Biochemist: The target is a four-helix bundle protein from Clostridium, and the binder has 64 residues in two helices joined by a loop.

Target: MIKQINTEDKNYLESIKAEDIVIKDFRKLRAYQLSLELIKKIIVIANKLPKYETYVLKDQIIRASYGVSAQIAEGNGGLYTKREIQFCSTATASLCEVQAWLDICLLNNYITSEEQIQIEKIAIEIKSLLVTYVRGLLQ

Starting binder: MKSERERKAELIEEAMRAFISTVRGIREELRRRGFRSSAAYREALDQIKAARKDFDARVREVLR

Predicted complex (target, then binder):
Amino acid sequence: MIKQINTEDKNYLESIKAEDIVIKDFRKLRAYQLSLELIKKIIVIANKLPKYETYVLKDQIIRASYGVSAQIAEGNGGLYTKREIQFCSTATASLCEVQAWLDICLLNNYITSEEQIQIEKIAIEIKSLLVTYVRGLLQ
Amino acid sequence: MKSERERKAELIEEAMRAFISTVRGIREELRRRGFRSSAAYREALDQIKAARKDFDARVREVLR
């Protein structure tokens, strides 16, 4: 279903010239590539969780990790700076939730500290790239 | 002065950094307490959920 364009979006589209349009490919973004690696690692640990964690911890951490990739893809695929900012902020929030769920996994001895550190490094790099991306919109 | 777009991006970056710092503090406190009770676990998650709600509201206001 085609999303309706609001007044602010119409004004922005009318203000840009055809030769200035840059079509972005989110698949080339390092943040997106790292988010896919994050998902792979999260799935591995989620499948090792005790059965009684299936419906809260497993569901929440998987959903948050998928959310990161989806938000980066939607943000980068648009021509609208406002939408790019919104999606980056949402992706950052999802990353923080993944990190919190990982802490809980570590605290309950469901994962090793090495597993937590490995995934934590990826999450931190993605957040850094997203903050830098938003800052780049100042240029 | 800065453009509207530049000011909004700056405010969003500030909100993102503040949210990341807040969640880091909640995570550090959970680790420092060093217990695995469901109460401590739920408290940390509730705090993160509240922080996210505040963060989302800040972003929404900036982009309004």
């Amino acid at each position: 279903m085609i999303k309706q364009i609001n007044t602010e979006d119409k004004n922005y589209l009318e203000s840009i010239k055809a030769e200035d349009i840059v079509i972005k490919d989110f698949r080339k973004l390092r943040a997106y590539q790292l988010s896919l690696e994050l998902i792979k690692k999260i799935i591995v640990i989620a499948n090792k969780l005790p059965k009684y964690e299936t419906y809260v911890l497993k569901d929440q951490i998987i959903r948050a990790s998928y959310g990161v990739s989806a938000q980066i893809a939607e943000g980068n695929g648009g021509l609208y700076t406002k939408r790019e900012i919104q999606f980056c902020s949402t992706a950052t929030a999802s990353l923080c939730e993944v990190q919190a769920w990982l802490d809980i996994c570590l605290l309950n001895n469901y994962i090793t500290s090495e597993e937590q550190i490995q995934i934590e490094k990826i999450a931190i790099e993605i957040k850094s790239l997203l903050v830098t991306y938003v800052r780049g919109l100042l240029q | 002065m800065k453009s509207e777009r530049e000011r909004k991006a700056e405010l969003i970056e500030e909100a993102m950094r503040a949210f990341i710092s807040t969640v880091r503090g909640i995570r550090e406190e959970l680790r420092r307490r060093g217990f695995r009770s469901s109460a401590a676990y739920r408290e940390a998650l509730d705090q993160i959920k509240a922080a996210r709600k505040d963060f989302d509201a800040r972003v929404r206001e900036v982009l309004r």

Where does it sit?

Structural biologist: Along a largely helical target surface, with nonpolar residues such as I85, A93, I104 and V134 among charged ones such as K82, D103 and R135. The structures are computed rather than measured, as is every verdict on whether binding improves, worsens or holds.

Biochemist: Each variant modifies the parent sequence, the best binder so far. What about I20->V and R27->H in helix 1, with V59->L and L63->F in helix 2? I20 touches target T92 and K127, R27 pairs with D103 and E120, V59 meets S89, and L63 meets K82, I85 and Q86.

Structural biologist: The calculation disfavors them and finds no reliable pose. Histidine, shorter and mostly neutral, may forfeit the salt bridges, but any of the changes could be responsible.

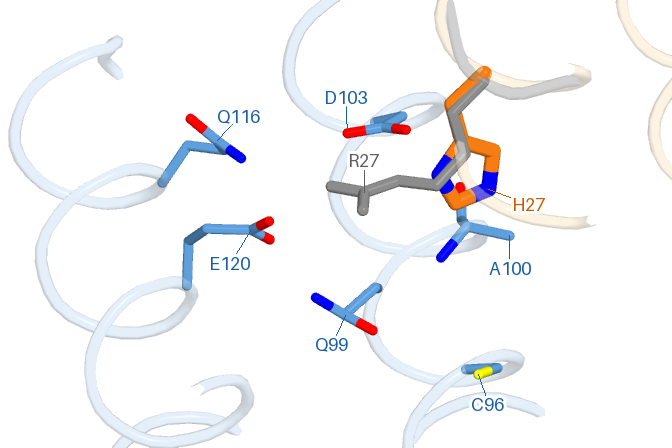
R27->H overlaid on the parent's pose near target D103 and E120, with the old side chain gray, the new orange and target residues blue. Throughout, dashed lines are the polar contacts of just the one model drawn; the text counts only contacts that most of the models share.

Biochemist: And F19->M alone? That helix 1 ring rests against target A93 and C96.

Structural biologist: Computed binding goes down, and the binder's placement becomes uncertain. A flexible chain may fill that space less well in this parent sequence.

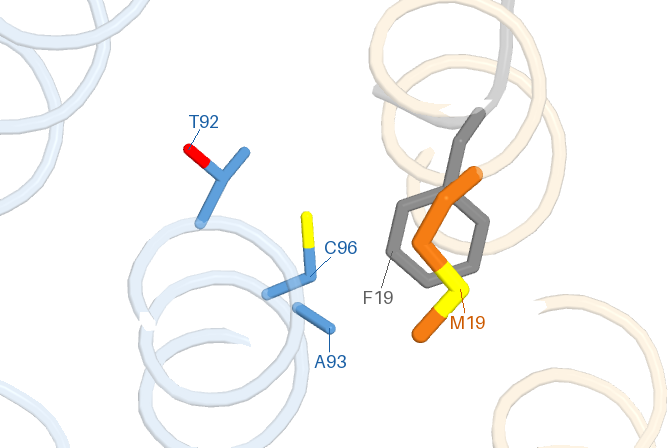
F19->M beside target T92, A93 and C96.

Biochemist: Suppose it is F19->L, with Y41->F in helix 2, where the tyrosine touches target I104?

Structural biologist: That is predicted to be harmless. L19 keeps A93 and C96, while F41 leans on L107. Neither the ring at 19 nor the hydroxyl at 41 seems essential here, but the parent sequence stays.

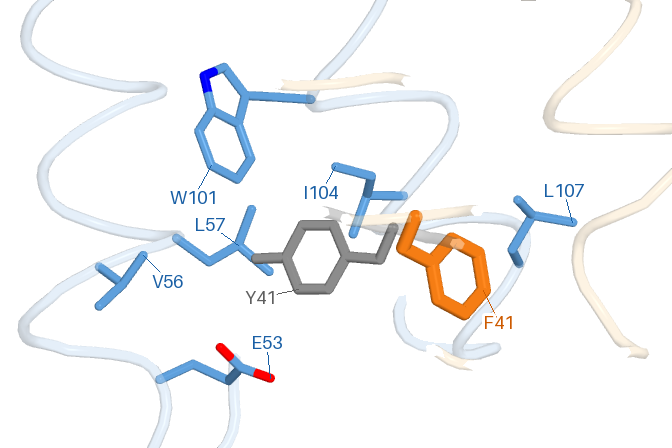
Y41->F near target W101, I104 and L107.

Biochemist: What does E10->D do? This helix 1 glutamate only grazes target L138.

Structural biologist: Computed binding holds steady, so it is not adopted. Aspartate keeps the charge and the marginal contact, though binder R5 leaves target T81.

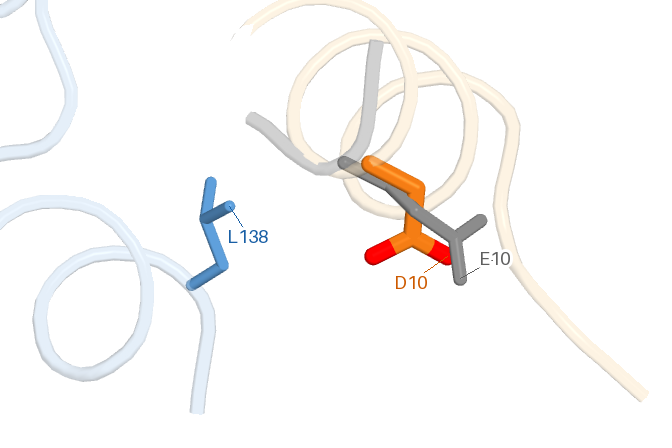
E10->D next to target L138.

Biochemist: Consider R31->Q, L45->F and L63->V. R31 in helix 1 pairs with target D103, L45 in helix 2 touches W101 and I104, and L63 lies by K82, I85 and Q86.

Structural biologist: The set is predicted to be harmful, with no dependable pose. Lost charge, crowding at 45 or shorter reach at 63 could each contribute.

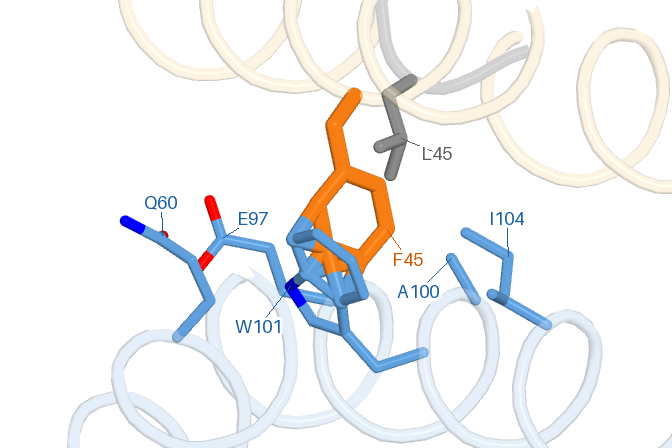
L45->F near target E97, W101 and I104.

Biochemist: How about A9->G and E13->A in helix 1, with R52->K and R60->D in helix 2? A9 touches target L138, E13 pairs with R135, R52 pairs with E97, and R60 has no stable partner.

Structural biologist: Computed binding goes up greatly, making this the parent sequence. The pose shifts: D60 forms a salt bridge with target K82, and K52 lies against S89, T90 and A93. G9 only brushes the target, A13 rests on R135, and binder E10 takes over that salt bridge. Smaller side chains and better charge matching may let the helices reseat, though no change is tested separately.

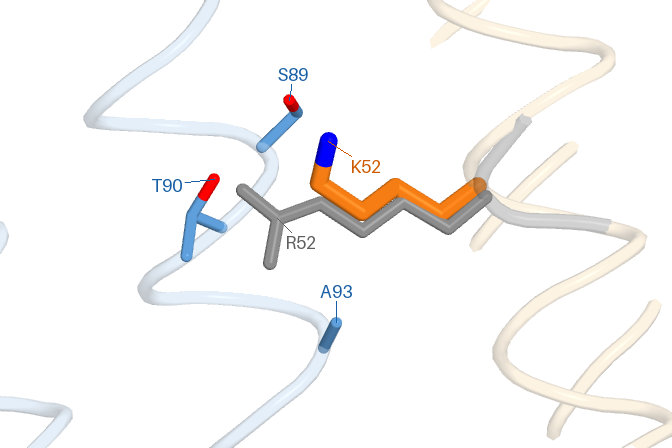
R52->K by target S89, T90 and A93, with the earlier binder overlaid on the variant's pose.

Biochemist: Then E6->K, E10->Y, F19->Y and I48->L? E6 skims target L138 and Q139, E10 pairs with R135, F19 now touches T92 and A93, and I48 in helix 2 meets A93 and C96.

Structural biologist: They are strongly disfavored by the calculation, and no pose is trustworthy. Burying a hydroxyl at 19 or removing the acid at 10 might be costly, but the causes are entangled.

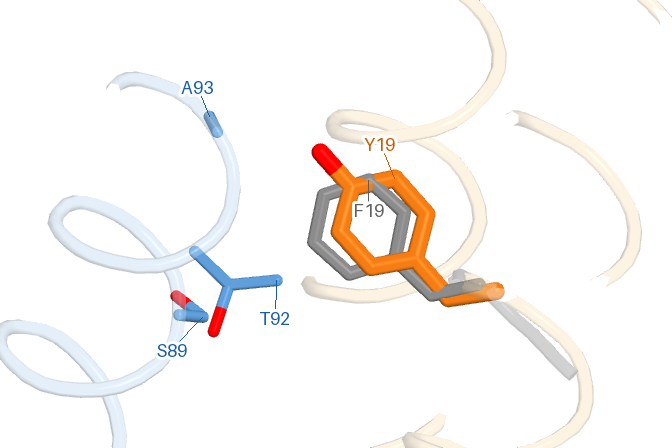
F19->Y near target S89, T92 and A93.

Biochemist: What of G9->T with R27->D? G9 lightly touches target R135 and L138, while R27 lies on Q99 and pairs with D103 and E120.

Structural biologist: Computed binding falls sharply, leaving the pose unresolved. Aspartate would face acids that should repel it, and threonine may crowd the close approach at 9.

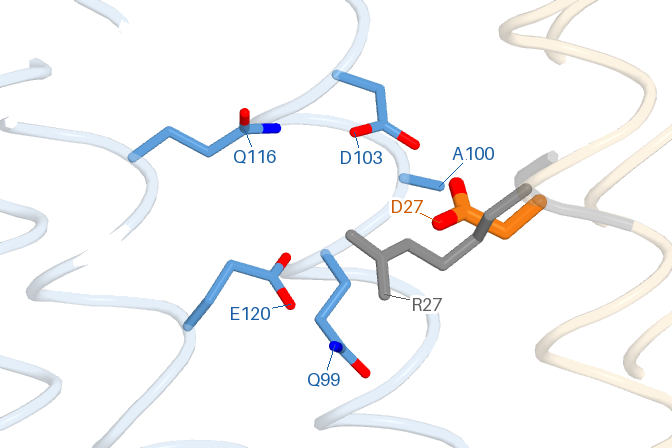
R27->D near target Q99, D103 and E120.

Biochemist: And L45->V by itself? The leucine now rests on target E97.

Structural biologist: It is predicted to be helpful and joins the parent sequence. Valine keeps that contact, and binder I48 also reaches E97. The smaller side chain may let helix 2 settle more comfortably.

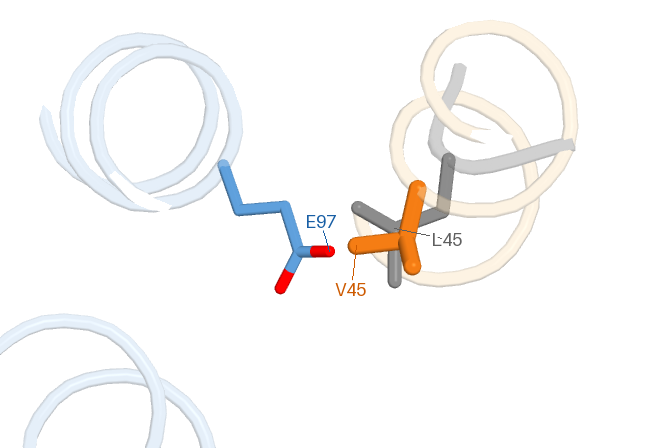
L45->V beside target E97.

Biochemist: In the loop, R36 lies against target L107 and N108, hydrogen-bonding to the L107 backbone and, through its own backbone, to N108. What happens with R36->S?

Structural biologist: The calculation disfavors it heavily. Serine merely brushes I104, those bonds vanish, and binder K52 loses its hydrogen bond to target T90. Arginine's reach and hydrogen-bond donors probably anchor the loop at the end of that target helix.

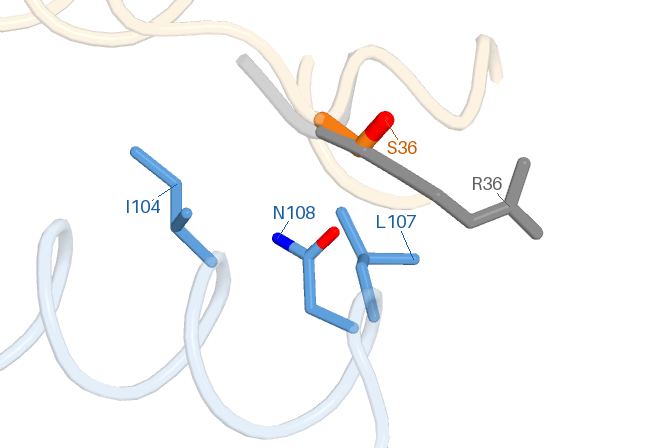
R36->S near target I104, L107 and N108.

Biochemist: Take E10->T with L63->M. E10 now just grazes target R135, and L63 touches K82 and L138.

Structural biologist: Together they are predicted to be very harmful. T10 has no lasting contact, and M63 keeps L138 but loses K82. Removing an acid near R135 or loosening the tip of helix 2 could explain it.

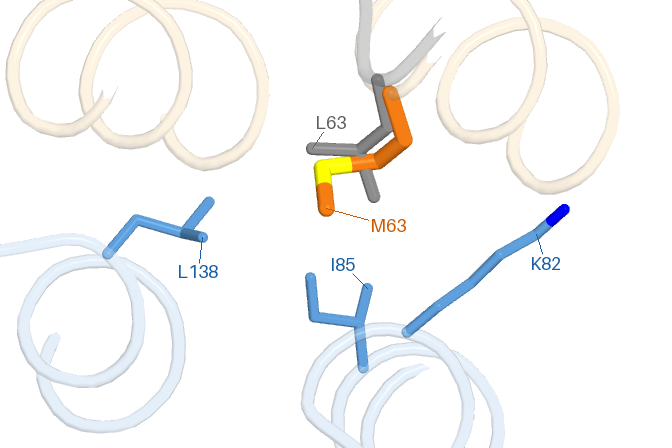
L63->M near target K82, I85 and L138.

Biochemist: What about F19->L, R42->N, K52->Y and L63->F? F19 touches target T92 and A93, R42 in helix 2 skims V56, K52 hydrogen-bonds to T90, and L63 meets K82 and L138.

Structural biologist: Computed binding drops a long way. Y52 hydrogen-bonds to T92 and the A93 backbone, and F63 adds I85, but L19 and N42 make little or no contact. Binder R36 also loses its bond to the L107 backbone. The new rings may gain local contacts at the expense of the overall fit.

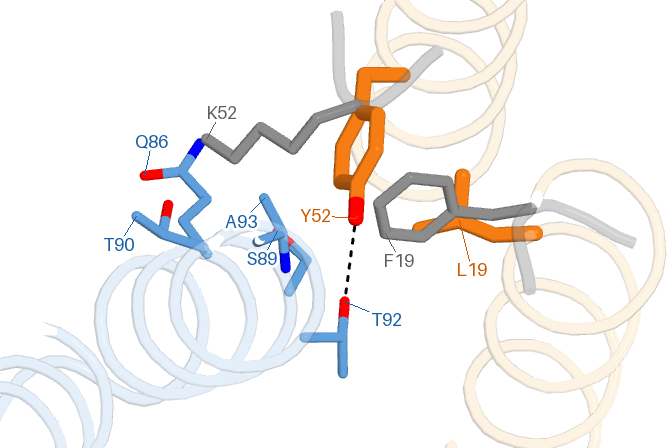
K52->Y and F19->L around target S89, T90, T92 and A93.

Biochemist: How do M16->L, F19->M and Y41->W fare? M16 in helix 1 touches target C88, L130, V131 and V134, F19 meets T92 and A93, and Y41 meets I104.

Structural biologist: The calculation favors them, and they enter the parent sequence. L16 sits against S89, T92 and V131, M19 keeps the ring's partners, and W41 spreads across A100, W101 and I104. Tryptophan's broad face plausibly suits that nonpolar patch, though the credit is shared. F19->M was disfavored earlier, so its effect appears to depend on the pose or its neighbors.

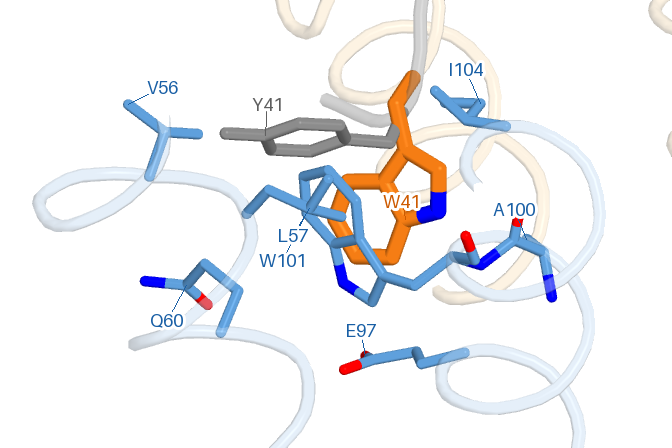
Y41->W near target A100, W101 and I104.

Biochemist: And F35->E with S38->M? F35 in the loop hardly reaches target L107, and S38 in helix 2 touches V56 and W101.

Structural biologist: Computed binding rises, and both are carried forward. M38 adds target L57, while E35 stays peripheral. Methionine probably covers this nonpolar patch better, and glutamate may suit an exposed loop. Binder I48 loses E97, so that contact seems dispensable.

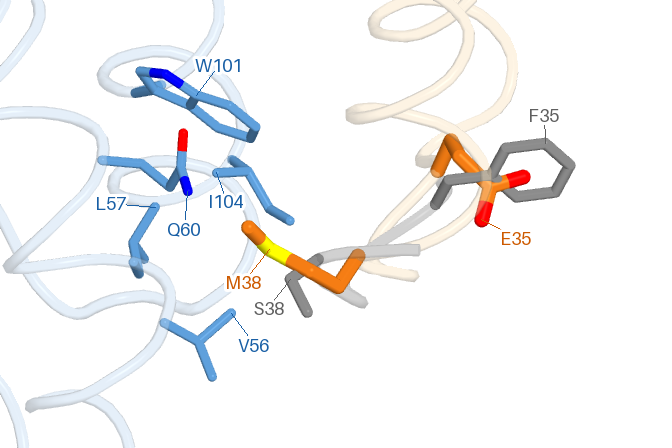
S38->M and F35->E, with target V56, L57 and W101.

Biochemist: What follows from E6->Q and R31->V? E6 touches target Q139, and R31 forms a salt bridge with D103.

Structural biologist: The calculation is essentially indifferent, so the parent sequence stands. Q6 grazes Q139, and V31 still lies against D103. That salt bridge appears expendable, as does binder R36's backbone bond to target N108, which also disappears.

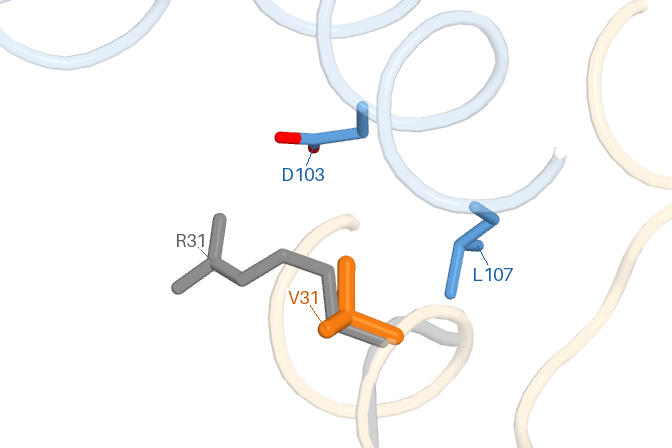
R31->V beside target D103 and L107.

Biochemist: Suppose R31->Q comes with G34->P and E35->M? R31 pairs with target D103, and both loop residues skim L107.

Structural biologist: That is predicted to do serious harm. Q31 only brushes D103, and P34 and M35 lose touch with the target. Since valine was tolerated at 31, lost charge is an unlikely full explanation. Proline may distort a loop that relies on glycine's flexibility.

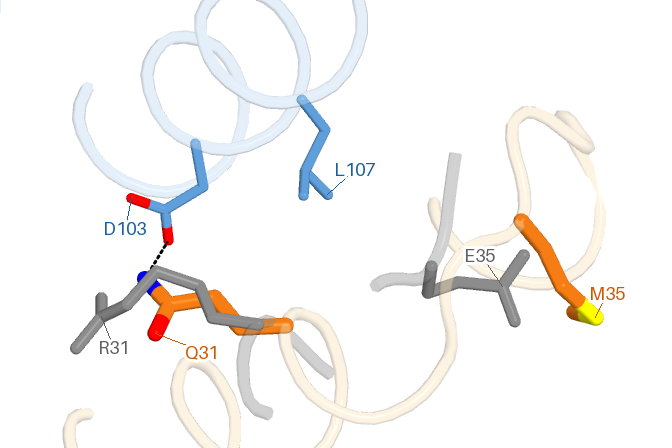
R31->Q and E35->M near target D103 and L107.

Biochemist: What about R5->Q, K8->Q and L16->T, all in helix 1? R5 hydrogen-bonds to the backbone of target L138, K8 grazes that residue, and L16 touches S89, T92 and V131.

Structural biologist: Computed binding goes down steeply, with no convincing pose. Small, polar threonine may underfill the space at 16, although losing R5's bond could matter too.

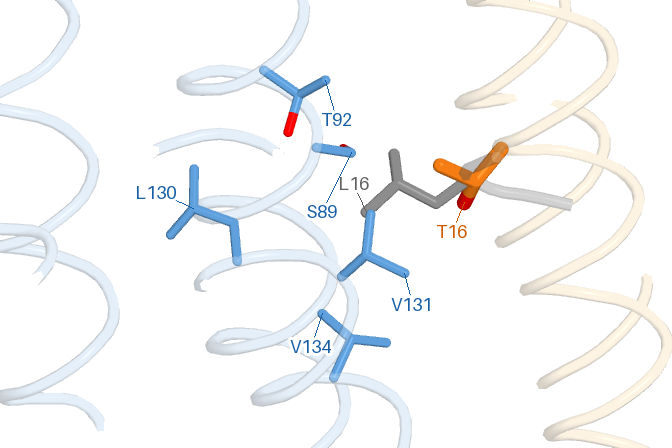
L16->T among target S89, T92, V131 and V134.

Biochemist: And E6->K, K8->R and V59->I? E6 touches target Q139, K8 skims L138, and V59 rests on I85.

Structural biologist: They are predicted to be harmless but are not kept. K6 grazes Q139, R8 lies more fully on L138, and I59 retains I85. Tolerating a charge reversal suggests that position 6 contributes little.

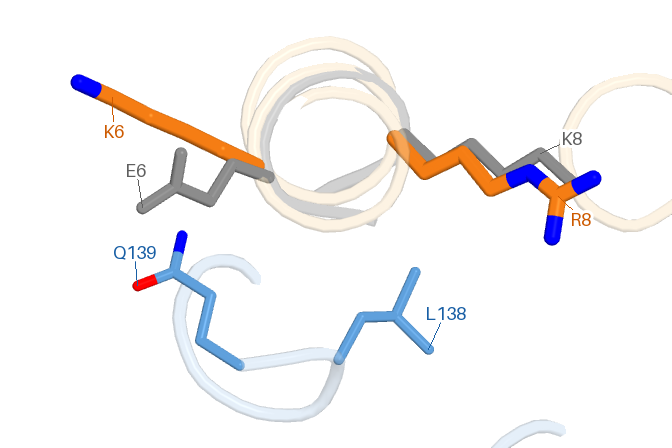
E6->K and K8->R near target L138 and Q139.

Biochemist: How about E6->Q with S21->A? E6 meets target Q139, while S21 in helix 1 has no consistent partner.

Structural biologist: Computed binding is about unchanged, and so is the choice of parent sequence. Q6 brushes L138 and Q139, and A21 stays off the target, as expected of peripheral positions.

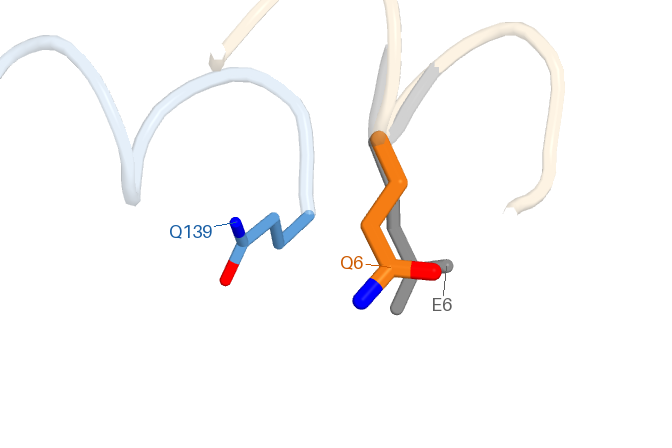
E6->Q next to target Q139.

Biochemist: Which design comes out best?

Structural biologist: The one combining A9->G, E13->A, M16->L, F19->M, F35->E, S38->M, Y41->W, L45->V, R52->K and R60->D. It has a confidently modelled interface and much better predicted binding than the start.

Final binder: MKSERERKGELIAEALRAMISTVRGIREELRRRGERSMAAWREAVDQIKAAKKDFDARVDEVLR

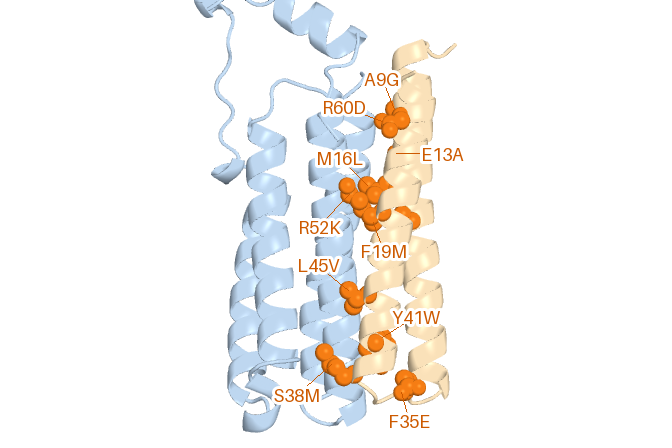
The final complex, with the target pale blue, the binder pale orange and side chains differing from the start as orange spheres.

Biochemist: So what does this target want from a binder?

Structural biologist: The predictions favor a nonpolar core, with binder I12, L16, M19, I20, I48, F55, V59 and L63 covering the surface around target I85, T92, A93 and V131. They also favor M38 and W41 over the patch from target V56 to I104, compact valine at 45, and small residues at 9 and 13 near target R135.

The favored polar contacts are binder R27 with target D103 and E120, D60 with K82, K52 with T90, R5 with the L138 backbone, and R36 with L107 and N108. Binder positions 6, 8 and 21 look permissive, and 31 accepts valine.

The clearest thing to avoid is shortening R36 to serine. With less certainty, since they come from combined changes, the predictions also argue against an acid at 27, threonine at 16, proline at 34, tyrosine at 19 or 52, and replacing L63.